The binder covered a surface made mostly of β-strands on the BIG2 domain of the minor capsid protein from Enterobacteria phage T3. This surface was rich in threonine and aliphatic residues, with a few charged side chains among them. All structures and binding effects described here were predicted by computation, and none was measured in a laboratory.

Target sequence: TGVTLSQKTMTLVEGASRALTGTVQPSDANQSLSWSSSAEDVAVWEAGKVVAKGVGTADITATTSNG

The starting design, a 90-residue minibinder, could not be placed reliably on the target.

Starting sequence: SSSPDTPIVYIFVLPSSNKGESIAKALEKAQEKGEGPKMEAVLDKGDKKGNKTVKDAIAKGLPAPEIAELLMDVKEEIAEEAEEAAEEES

The two are predicted to dock like this:
């Protein structure tokens, strides 16, 4: 099983936002994902988008709710 | 496998100044050439240290191509494919 993301890297200018979605595999599994950011001052995930807040890099992690 | 996966997406945020524009251009060019993260061994992979290193490089005024290579260092996907390709070519 795994999580498929629409892309593995994303480049934004400070203040921009861009769509980021994930799909849980297998397709009949629970599609709930928990999103976290390693640097919320830099970028966060909100409502289906990565929102750029400050210059730098951040890791956005999608974690499945089933194990 | 029964283990949960935890995929990571690496986000690069650039300044909106003309320096950021130059960095974005250099990053795009590096990705097109397929140059791997040759600085991977110098900058631990894709963690919070990379964030500080990129900010420091921008503040020091390093050339845009070098800053682009630092940003490319966090692309784990390229490193995995380069390793696989090297095995097939041997």
């Amino acid at each position: 099983t795994g999580v498929t993301l629409s892309q593995k890297t994303m480049t934004l200018v400070e203040g921009a936002s861009r769509a980021l979605t994930g799909t849980v595999q297998p397709s009949d599994a629970n599609q709930s994902l928990s999103w976290s950011s390693s640097a919320e001052d830099v970028a966060v995930w909100e409502a289906g988008k990565v929102v750029a807040k400050g210059v730098g890099t951040a890791d956005i992690t999608a974690t499945t709710s089933n194990g | 496998s029964s283990s949960p996966d935890t995929p990571i997406v690496y986000i690069f945020v650039l300044p909106s100044s003309n320096k950021g524009e130059s960095i974005a251009k250099a990053l795009e060019k590096a990705q097109e050439k397929g140059e791997g993260p040759k600085m991977e061994a110098v900058l631990d992979k894709g963690d919070k240290k990379g964030n500080k290193t990129v900010k420091d490089a921008i503040a020091k005024g390093l050339p845009a191509p070098e800053i682009a290579e630092l940003l490319m260092d966090v692309k784990e996907e390229i490193a995995e494919e380069a390793e696989e390709a090297a095995e097939e070519e041997s």

## Candidate 1: Y10F/I11V

Y10F/I11V removed a hydroxyl and a methyl group from the binder's first strand, where no contacts could yet be assigned. Computed binding went down, and the starting design was retained. The candidate also lacked a dependable pose, leaving the loss unexplained.

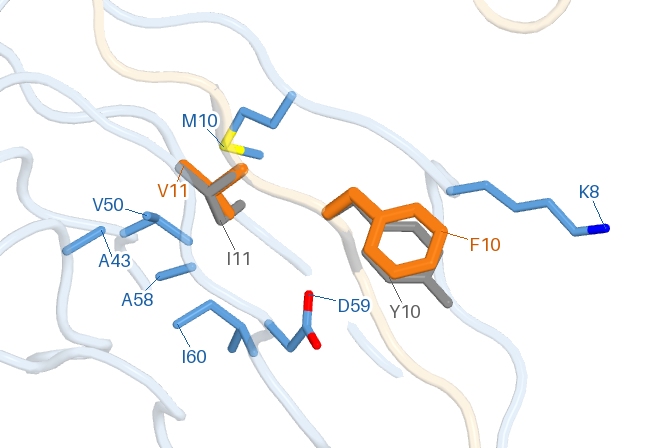
Y10F/I11V near target K8, M10, V50 and I60, with old side chains in gray, new ones in orange and target residues in blue. Only one of the repeated predictions is pictured each time, with dashes for its possible hydrogen bonds; a bond that most other predictions lack is treated as absent in the text.

## Candidate 2: D5N/V9N/I11V

D5N/V9N/I11V neutralized a loop residue and altered two strand residues, none with known partners. Predicted affinity decreased, so the mutations were dropped. Placement remained uncertain, although asparagine's low strand propensity may have made it a poor substitute for valine.

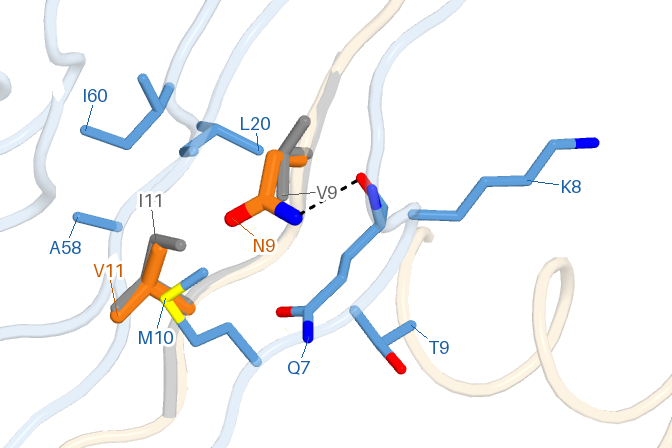
V9N and I11V with target K8, T9, M10, L20 and I60.

## Candidate 3: S1H/G50N/N51G

S1H/G50N/N51G changed the N-terminus and swapped two neighbors in helix 2 of the still unplaced binder. The combination was computed to be probably unfavorable and was set aside. No reliable interface emerged to show why.

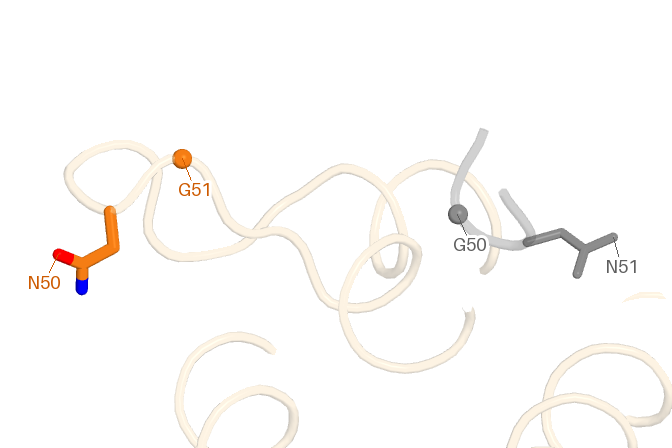
G50N and N51G, with the old binder overlaid on the new pose and no target residue near enough to draw.

## Candidate 4: N51K/K75M

N51K/K75M added a lysine to helix 2 and removed one from helix 3, at sites without assignable contacts. Computed binding went up, making this the best design so far.

The binder now took a defined pose, with its first strand hydrogen-bonded to the target backbone. Yet its K51 had no consistent partner, and its M75 only grazed target T11. The benefit may have been indirect, perhaps through more stable helices, and could not be assigned to either mutation alone.

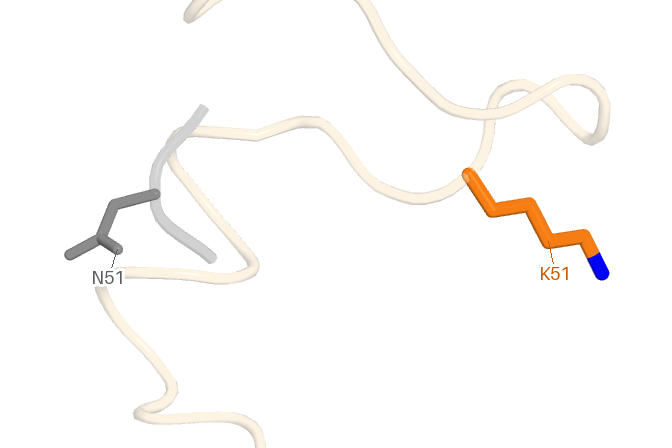
N51K, with the old binder overlaid on the new pose and no target residue within drawing range.

## Candidate 5: F12M/L14V/Q31D

F12M/L14V/Q31D altered the strand and helix 1. Binder F12 had rested on target T9, T11 and T57, and binder L14 on target T11. Binder Q31 had touched target Q7 and hydrogen-bonded to target T9.

Predicted affinity was essentially unchanged, and the candidate was not kept. The methionine contacted target T11 and T57, the valine met target V13, and the aspartate hydrogen-bonded to target T9 and T11. Both strand positions kept their backbone hydrogen bonds, which may explain the tolerance.

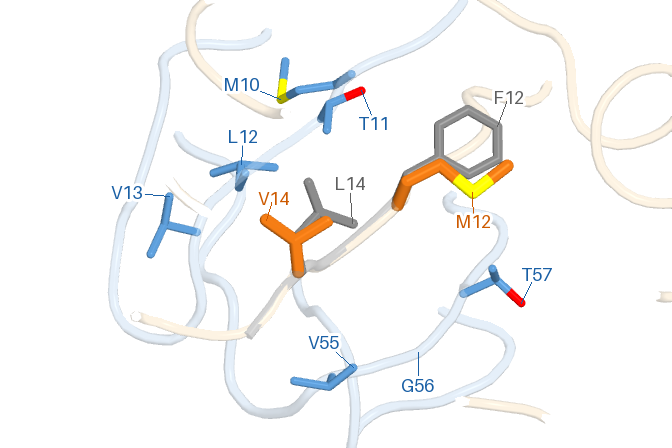
F12M and L14V with target M10, T11, L12, V13 and T57.

## Candidate 6: V13Y/S16K

V13Y/S16K replaced a strand valine nestled among target E14, V42, A52, G54 and V55, and a loop serine that brushed target V13 and E14. Computed binding went down sharply, and both mutations were discarded.

The binder no longer had a reliable pose. The likeliest inference was that tyrosine overfilled a site suited to valine and disrupted the backbone pairing with target G56, although V13Y was not tested alone.

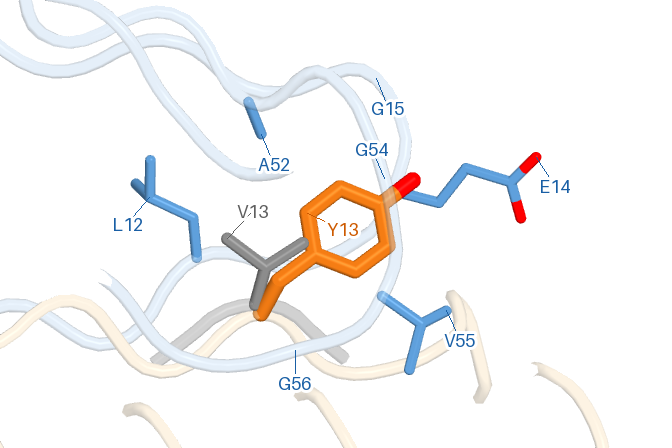
Binder V13Y with target E14, A52, G54, V55 and G56.

## Candidate 7: D5N/I11V/S16K

D5N/I11V/S16K shortened an isoleucine lying against target M10, A43, V50, A58 and I60. Binder D5 had no lasting contact, and binder S16 only marginal ones. Predicted affinity stayed about level, so candidate 4 remained the best design so far.

The valine retained packing against target A43 and V50 and its backbone bond to target A58, while both new loop residues touched the target lightly. Tolerance of S16K here pointed further toward V13Y as the cause of the preceding loss.

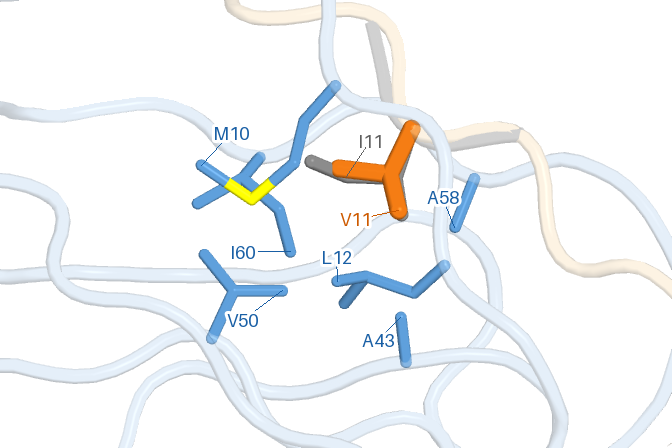
I11V with target M10, A43, V50, A58 and I60.

## Candidate 8: L27M/D47A

L27M/D47A changed a helix 1 leucine resting on target T11 and a helix 2 aspartate with no regular target partner. The pair was computed to be favorable and was carried forward.

The methionine still lay on target T11, and the alanine made no stable contact. Elsewhere, binder K51 gained a salt bridge to target D59. Removing the aspartate one helical turn away may have freed that lysine, but the two mutations were never separated.

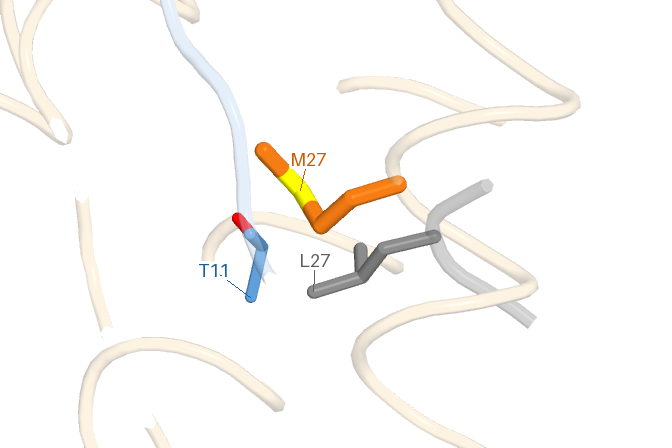
L27M beside target T11.

## Candidate 9: P7Q/Q31V/I58R

P7Q/Q31V/I58R replaced a strand proline against target V3 and L5, a glutamine hydrogen-bonded to the backbone of target T9, and a helix 2 isoleucine without persistent target contact. Predicted affinity increased slightly, and all three were kept.

Binder Q7 preserved the proline's contacts and added a hydrogen bond to the backbone of target V3. The valine only skimmed target T9, while the arginine formed a salt bridge with target D41. Replacing proline, which lacks a backbone NH, may have regularized the strand, although its share of the gain was unknown.

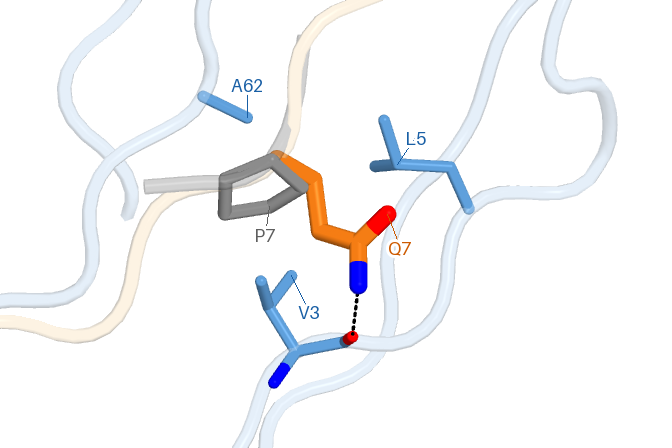
P7Q with target V3, L5 and A62.

## Candidate 10: I8T/R58E

I8T/R58E made a strand residue lying on target D59 polar and reversed the charge paired with target D41. Computed binding hardly moved, and neither mutation was adopted.

The threonine stayed against target D59 and hydrogen-bonded to target T61, whereas the glutamate found no lasting partner. Either the lost salt bridge mattered little or new contacts offset it.

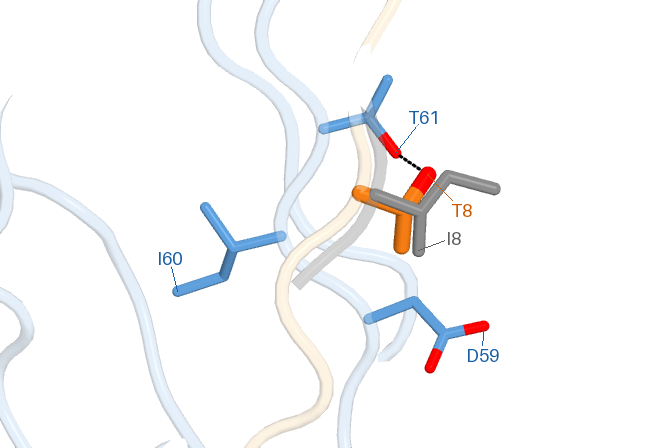
I8T with target D59, I60 and T61.

## Candidate 11: T6A/L71Y

T6A/L71Y removed a strand hydroxyl at a position hydrogen-bonded to target T63 and enlarged a helix 3 leucine covering target G56 and T57. Computed binding went up slightly, giving a new best design so far.

The alanine still touched target T63. The tyrosine lay over target V55 and G56 and hydrogen-bonded to target T57 and the G56 backbone. A ring bearing a hydroxyl plausibly suited this partly polar patch, though T6A may also have contributed.

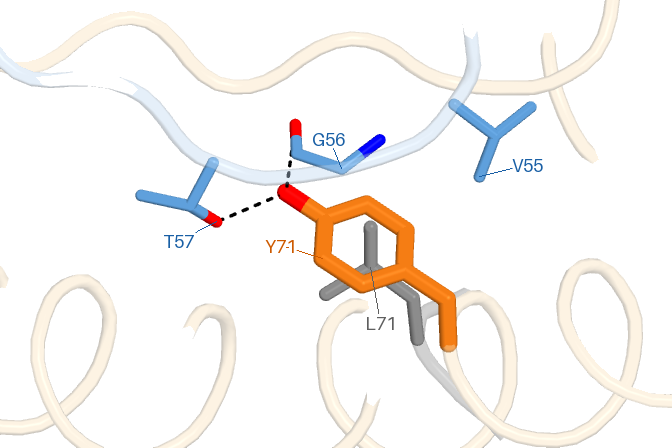
L71Y with target V55, G56 and T57.

## Candidate 12: E28M/R58E

E28M/R58E altered the binder's salt-bridge partners for target R18 and D41, respectively. Binder E28, in helix 1, had also contacted target T11 and hydrogen-bonded to its backbone. The pair was computed to be roughly neutral and was not retained.

The methionine made only glancing contact with target T11 and R18, and the new glutamate sat near the like charge of target D41. These salt bridges therefore seemed to contribute little, as is common where water competes for charged groups, although a new one between binder E35 and target K8 may have compensated.

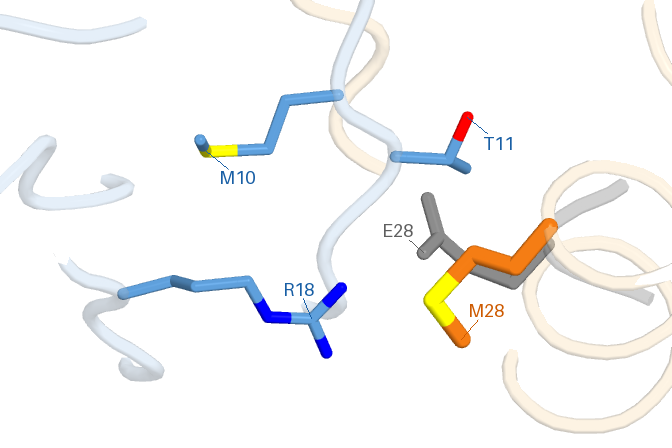
E28M with target M10, T11 and R18.

## Candidate 13: I8H/I11L/S16N

I8H/I11L/S16N replaced one isoleucine on target D59 and T61, another against target A43, V50 and I60, and the serine near target V13 and E14. Predicted affinity showed no clear change, and the best design so far stood.

The histidine kept only target T61, the leucine additionally reached target M10 and L12, and the asparagine settled on target V13. The hydrophobic site apparently accepted leucine, but its broader contact brought no net gain in this combination.

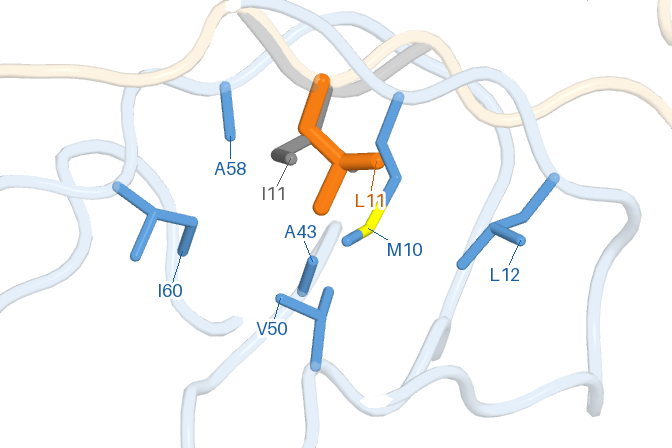
I11L with target M10, L12, A43, V50 and I60.

## Candidate 14: A6H/V9F/Y10K

A6H/V9F/Y10K changed three strand residues. The alanine had touched target T63, the valine target L5, K8, T9 and L20, and the tyrosine target D59. Computed binding remained about the same, and the mutations were left out.

The histidine added target T61, and the phenylalanine extended to target Q7, M10, V50 and I60. The lysine lost the contact with target D59 but preserved the backbone bonds. Binder position 9 thus appeared to have room for a ring.

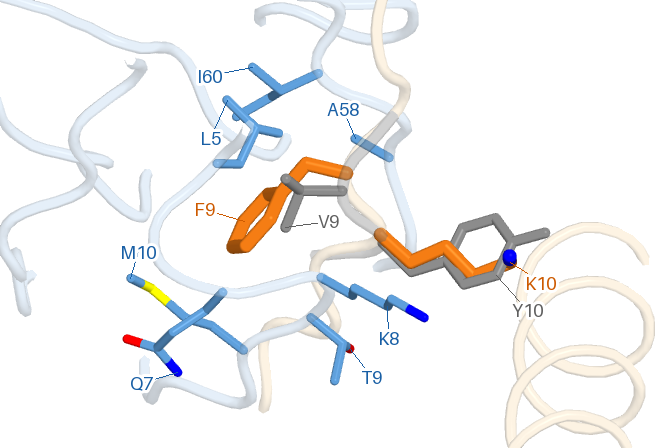
V9F and Y10K with target L5, K8, T9, M10 and I60.

## The resulting design and what the target favored

Candidate 11 was the best design overall, carrying T6A/P7Q/L27M/Q31V/D47A/N51K/I58R/L71Y/K75M. Its predicted affinity was far above that of the start, and its interface was modelled with confidence.

Final sequence: SSSPDAQIVYIFVLPSSNKGESIAKAMEKAVEKGEGPKMEAVLDKGAKKGKKTVKDARAKGLPAPEIAELYMDVMEEIAEEAEEAAEEES

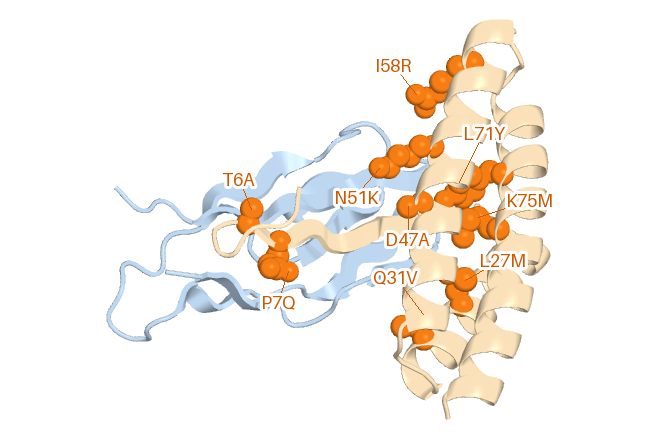
The whole final complex, with the target in pale blue, the binder in pale orange and side chains that differ from the start as orange spheres.

The predictions favored a binder whose residues 6–14 formed a strand, paired through its backbone with target K8–E14 on one side and target G56–A62 on the other. Hydrophobic side chains at binder positions 9, 11 and 13 anchored it. Position 9 accepted valine or phenylalanine. Position 11 accepted isoleucine, leucine or valine once a pose was established, although both earlier candidates containing I11V had lost ground. Position 13 appeared to need a compact residue such as valine, whereas positions 8 and 10 tolerated polar replacements.

Around the strand, the favored combinations placed glutamine at binder position 7, tyrosine at 71 over target V55–T57, and lysine at 51 opposite target D59, with a neutral residue nearby at binder position 47. The salt bridges from binder positions 28 and 58 seemed dispensable, and extra contacts did not reliably raise computed binding. The predictions argued tentatively against asparagine at binder position 9, and most strongly against a bulky aromatic side chain at binder position 13.